# Fitting a minibinder to a TfoX N-terminal domain

How does a binder grip a surface where acidic side chains sit beside exposed leucines, prolines and a phenylalanine? Charged groups need partners or water, while nonpolar ones favor burial. This site, on a TfoX N-terminal domain-containing protein from Planctomycetia, poses both demands at once.

Target sequence: MPYDADVAALVRPFLEGQSGVEEKRMFGGVVFMLQDHMCVGVWKHWVILRLGAAAAGEALALPTIEECDITGRPMAGWVMLDPDRLDDPAELAAWVELAADFVRTLPPKPAKKKASKSRRTND

Starting binder, a helical protein of 88 residues: SEEERARRRLDEIERRIRRLRRRYGPNNRALRLLRFILLGYRVQHDRAVRQGKSEEEIREFLERLERELGPEAIQEFIERHEERARRQ

Computed backbone of the complex, before any changes:
Amino acid sequence: MPYDADVAALVRPFLEGQSGVEEKRMFGGVVFMLQDHMCVGVWKHWVILRLGAAAAGEALALPTIEECDITGRPMAGWVMLDPDRLDDPAELAAWVELAADFVRTLPPKPAKKKASKSRRTND
Amino acid sequence: SEEERARRRLDEIERRIRRLRRRYGPNNRALRLLRFILLGYRVQHDRAVRQGKSEEEIREFLERLERELGPEAIQEFIERHEERARRQ
């Protein structure tokens, strides 16, 4: 299996129950969406965090944080961590909350458009 | 209140996990992961209380909590990890 279901079960309770959270299967893993933006992912044994470019750059100075390269190259604004290297559950909670806080700063995604954009011109 | 019932249930589950960790040892990965999962549910509960969630919404939380961290679910979680370790 391309992701560890137990790692997904570990992440899920930190996010579920919040408004706008949706869990999707993507990229051979699981992605937790927040307000239609990708927020936290699980791939293999990794927890993948969208922190944005500034916070990701700062986080990469820490020994427990790795560049996220699941696409074959580093993804700007994303990092990943191995939860087995964390001793304190509160540390994981803080990382997940940091990702959620970043995603909440993003512009709302547009509502899904109807099939015909030009249908409502000049009424 | 359902808020207080949920808090008590979380405390009961924590005590059970603590007992199991003594039995299986401090390095058991399944029990280690269960500590993380439990904290996630505590955060959910704390958030629901702060947001003024209804009694029905907190009852739904309790149902999820029991499905995922009830005694049978915990045992299945542990057994699944022991089976996986033997295969690797």

All structures and binding effects here come from computation rather than experiment. Each mutant is built on and compared with the template, the best design so far.

## 1. Q to E at position 51

Binder Q51, in helix 2, has no steady contact with the target. Does changing it to E weaken binding?

No, predicted binding is stronger, and this mutant becomes the template. E51 makes no steady contact either. Elsewhere, binder L33 gains contact with target D6 and binder R84 loses its salt bridge to target D4, but neither shift clearly explains the gain.

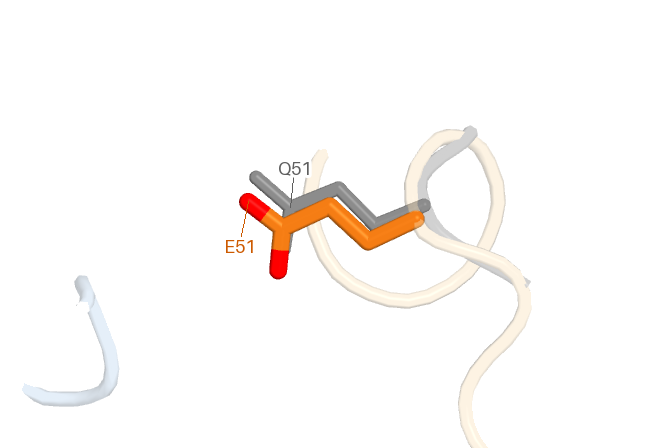
Q to E at position 51, with the old side chain gray and the new one orange; target residues, blue in close-ups, are too distant to appear. These views use one predicted model apiece and draw its polar contacts as dashes; a bond that most other predictions lack is treated as absent in the text.

## 2. F to Y at position 36 and R to K at position 47

Binder F36 rests against target L10, L86, D88, P89 and L92, while binder R47 touches Q18 and pairs with E97. What happens to binding when they become Y and K?

Predicted binding falls sharply, and the model cannot place the binder reliably. The added hydroxyl may fit poorly among the leucines, or lysine may fail to replace arginine; their effects cannot be separated.

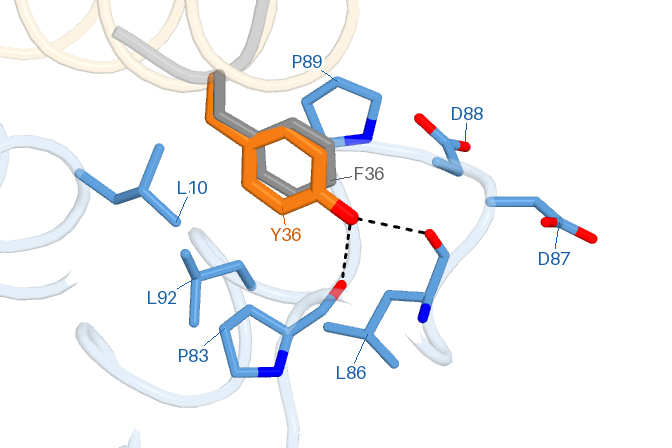
F to Y at position 36, with target L10, L86, P89, L92 and neighbors.

## 3. R to E at position 29

Binder R29 forms salt bridges with target D4, D6 and D84. Is binding preserved, improved or reduced with E here?

Greatly reduced, the model predicts, and no dependable bound arrangement emerges. A negative charge facing clustered aspartates probably turns attraction into repulsion.

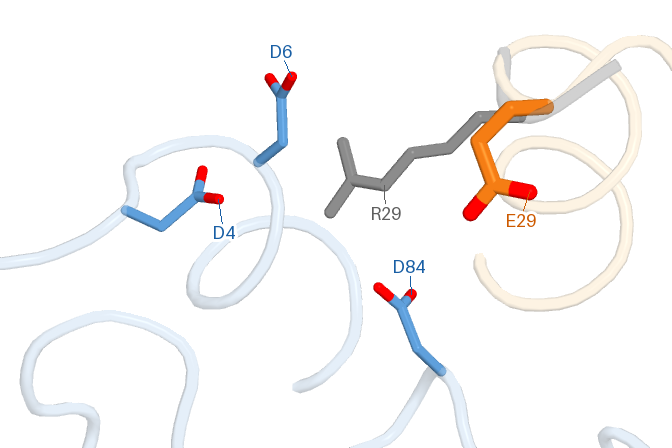
R to E at position 29, with target D4, D6 and D84.

## 4. R to Q at position 32

Binder R32 hydrogen-bonds to the backbone of target P83, D84 and L86, and lies against D84 in a salt bridge. Would skipping the change to Q mean missing a better binder?

No, predicted binding declines steeply. Q32 holds no steady contact, and the binder also loses the links from R29 to target D4 and from L33 to D6. Glutamine likely lacks the reach and charge to hold this stretch of the target.

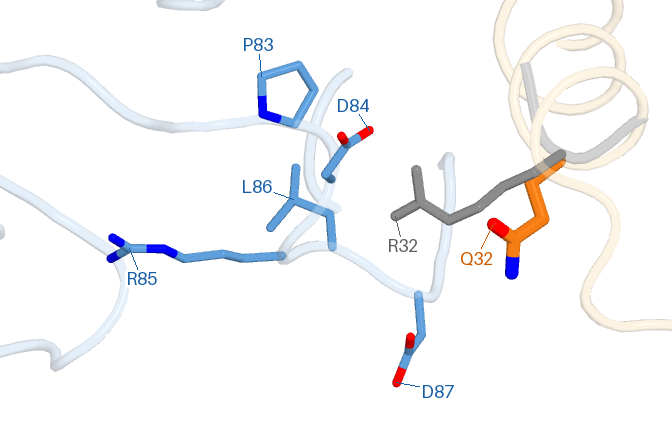
R to Q at position 32, with target P83 through D87.

## 5. F to Y at position 77

Binder F77, in helix 4, only grazes target D6. Does Y here hurt or help?

It hurts predicted binding badly. Y77 also just brushes D6, and binder Q44 gains contact with target P13. These contacts do not account for so large a loss.

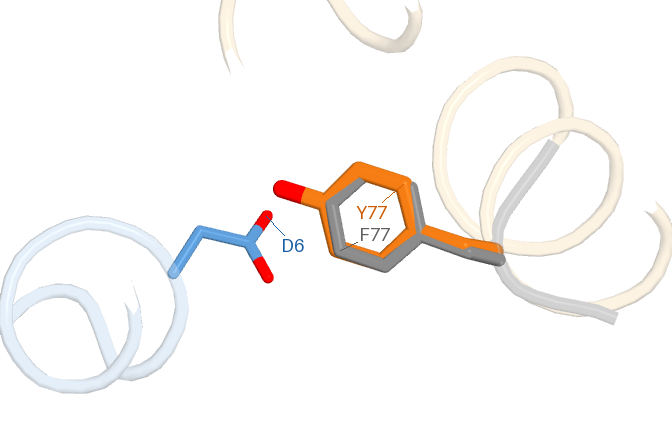
F to Y at position 77, with target D6.

## 6. F to E at position 36 and F to V at position 77

Binder F36 covers the patch around target L10, L86, P89 and L92, and binder F77 skims D6. Which way do E and V in their places shift affinity?

Downward, by a large predicted margin. E36 scarcely reaches L10 and P89, and V77 has no steady contact. Binder R29 and R32 lose some contacts, while new salt bridges join binder R67 to target E16 and binder E68 to target R12. A carboxylate probably suits the nonpolar patch poorly, though V77 may share the blame.

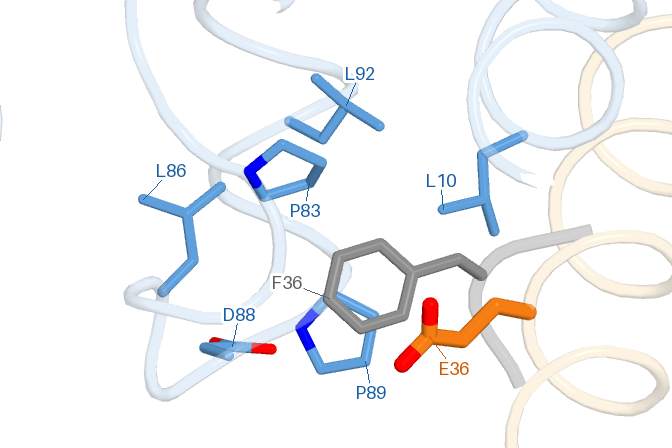
F to E at position 36, with target L10, L86, P89, L92 and neighbors.

## 7. H to Q at position 81

Binder H81 leans on target D6 and hydrogen-bonds to it. Does Q make this a weaker binder?

No, it is predicted to be stronger, and Q81 joins E51 in the template. Glutamine keeps the hydrogen bond. Binder R84 regains its salt bridge to target D4, while L33 loses touch with D6. The flexible amide may serve D6 while letting R84 settle nearby.

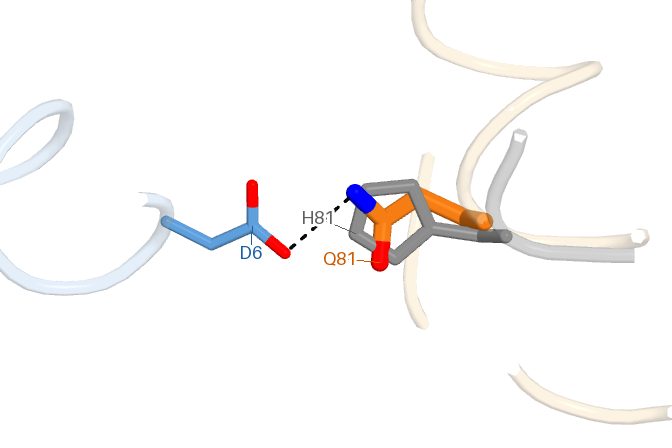
H to Q at position 81, with target D6.

## 8. I to L at position 37

Binder I37 sits against target A9 and L10. What happens to binding if it becomes L?

Predicted binding stays put, so the template keeps I37. L37 touches the same residues, with small contact shifts at binder L39 and Q44. This spot seems to accept either branching pattern in a nonpolar side chain of this size.

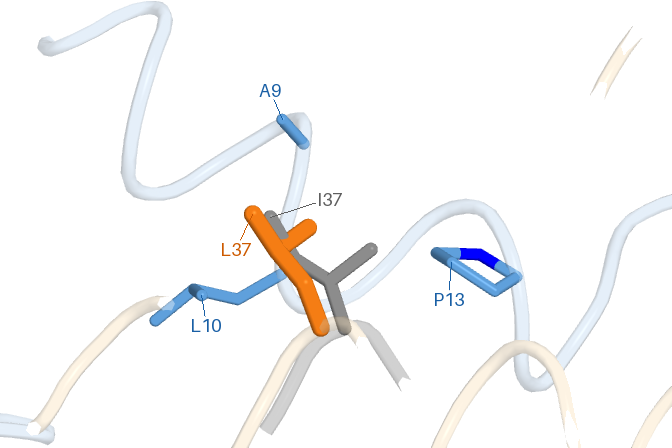
I to L at position 37, with target A9, L10 and P13.

## 9. R to K at position 29 and R to I at position 84

Binder R29 pairs with target D84, and binder R84 with target D4 and D6. Is binding preserved, improved or reduced with K and I, respectively?

It is heavily reduced in the prediction, which yields no trustworthy complex. Isoleucine cannot form salt bridges, and lysine keeps the charge but lacks arginine's broad hydrogen-bonding tip. Either mutation could be responsible.

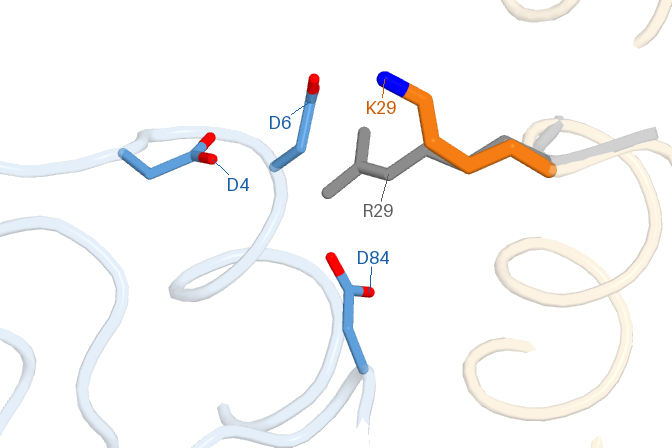
R to K at position 29, with the mutant laid onto the template's pose beside target D4, D6 and D84.

## 10. F to K at position 36

In this template, binder F36 contacts target L86, D88, P89 and L92. Would passing over K here mean missing a better binder?

No, it is predicted to bind about the same, and F36 stays. K36 lies along L10, L86 and P89 and hydrogen-bonds to the L86 backbone. Binder R32 trades its salt bridge with D84 for one with D87 and releases P83. Lysine's long hydrocarbon stem may stand in for the ring while its tip finds a polar partner.

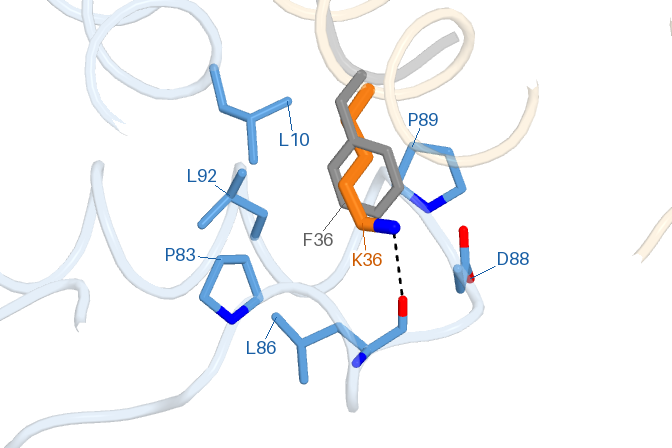
F to K at position 36, with target L10, L86, P89, L92 and neighbors.

## 11. L to R at position 33 and F to I at position 36

Binder L33 touches target L10, and binder F36 rests on L86, D88, P89 and L92. Do R and I in their places hurt or help?

Together they help predicted binding, and both enter the template. R33 keeps the L10 contact and adds salt bridges to target D4 and D84, while I36 nestles against L10, F14 and P89. Binder R32 gives up its salt bridge to D84 and its hydrogen bond to P83, and binder Q44 gains a hydrogen bond to E16. Arginine plausibly suits the border between nonpolar and acidic surface, but neither mutation is tested alone.

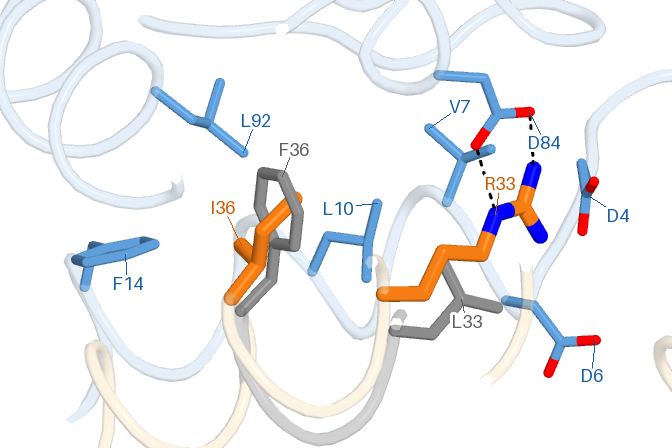
L to R at position 33 and F to I at position 36, with target D4, L10, F14, D84 and neighbors.

## 12. R to I at position 29 and R to H at position 35

Binder R29 lies against target D84 in a salt bridge, and binder R35 rests on P89. In which direction do I and H move affinity?

Predicted affinity drops a long way. I29 touches D84 but offers no charge, H35 has no steady contact, and binder L39 also slips off P89. Lost charge pairing would fit the other results at position 29, although the loosened hold on P89 may matter too.

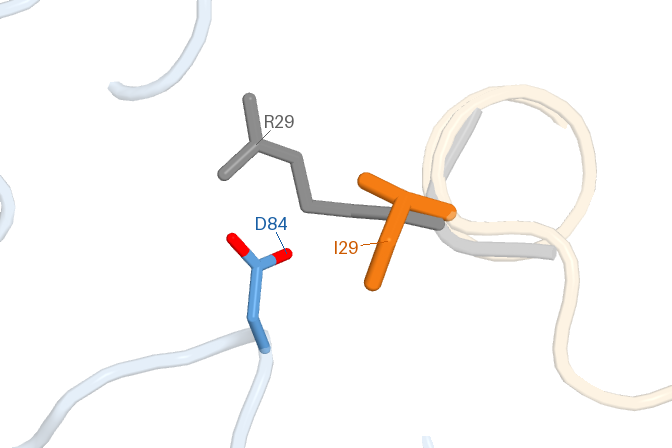
R to I at position 29, with target D84.

## 13. H to F at position 45

Binder H45 makes no lasting contact with the target. Does F here weaken binding?

No, predicted binding is essentially unchanged, and the template stands. F45 also stays clear of the target, which probably explains the tolerance, although the salt bridge from binder R29 to target D84 drops out.

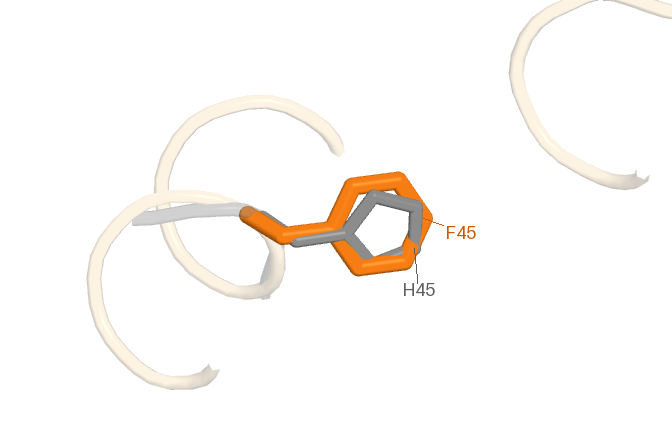
H to F at position 45, with no target residue near enough to draw.

## 14. E to R at position 3

Binder E3, in helix 1, has no steady target partner. What happens to binding when it becomes R?

Predicted binding holds level, so E3 remains. R3 finds no partner either, and binder R29 again loses its salt bridge to target D84. Extra positive charge seems to bring little when it does not reach the aspartates.

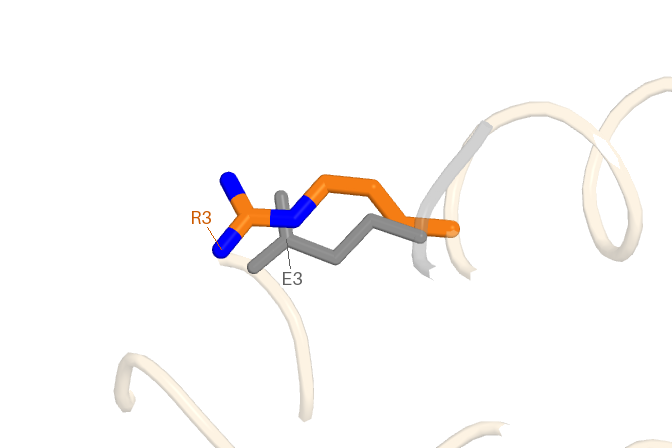
E to R at position 3, with no target residue in range.

## 15. L to D at position 39

Binder L39 covers target F14, P89 and A90. Is binding preserved, improved or reduced with D?

Reduced, according to the model. D39 retains only F14. Binder R32 picks up P89, but salt bridges from binder R29, R33 and R64 to target D84, D4 and E16, respectively, disappear. A short, charged side chain is probably a poor cover for this nonpolar surface.

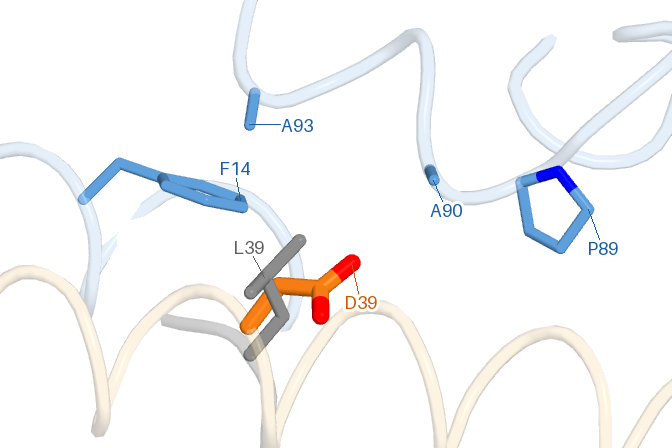
L to D at position 39, with target F14, P89, A90 and A93.

## 16. Q to E at position 75

Binder Q75, in helix 4, has no persistent target contact. Would leaving out the change to E mean missing a better binder?

No, predicted binding is about the same, and Q75 stays. E75 likewise makes no steady contact, so the target probably feels little of the new charge.

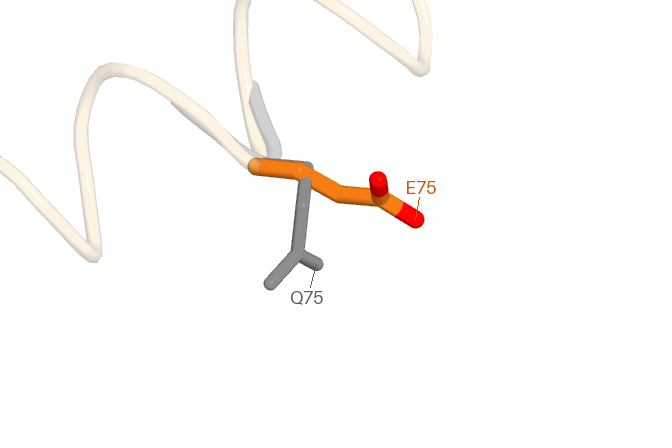
Q to E at position 75, with no target residue close enough to show.

## What does this target want from a binder?

The best design carries L to R at position 33, F to I at position 36, Q to E at position 51 and H to Q at position 81. Its interface is confidently modelled, and its predicted binding is far better than the starting binder's.

Final sequence: SEEERARRRLDEIERRIRRLRRRYGPNNRALRRLRIILLGYRVQHDRAVREGKSEEEIREFLERLERELGPEAIQEFIERQEERARRQ

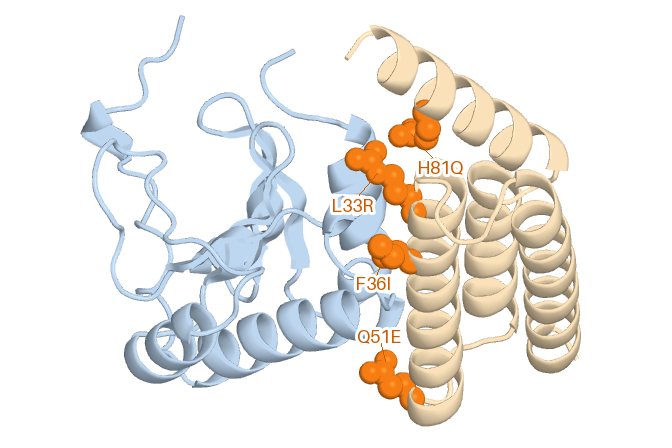
The final complex, with the target pale blue, the binder pale orange and side chains that differ from the start as orange spheres.

The predictions favor arginines facing target D4, D6 and D84, supplied by binder positions 29, 33, 80 and 84, with glutamine at 81 hydrogen-bonding to D6. They also favor arginine at 32, which reaches the backbone of target D84 and L86.

Over target L10, F14, P89 and A90, they favor hydrocarbon from binder positions 36, 37 and 39. Position 36 need not be aromatic: lysine is tolerated, and isoleucine does well alongside R33. Binder Q44 and R64 add polar links to target E16, though neither is varied.

The predictions argue against acids at binder positions 29 and 39, and less certainly at 36. Every mutant that replaces R29 or R32 fares much worse, as does each that replaces F77, despite its light contact. Mutations away from the interface mostly change little, and the modelled benefit of E51 remains unexplained.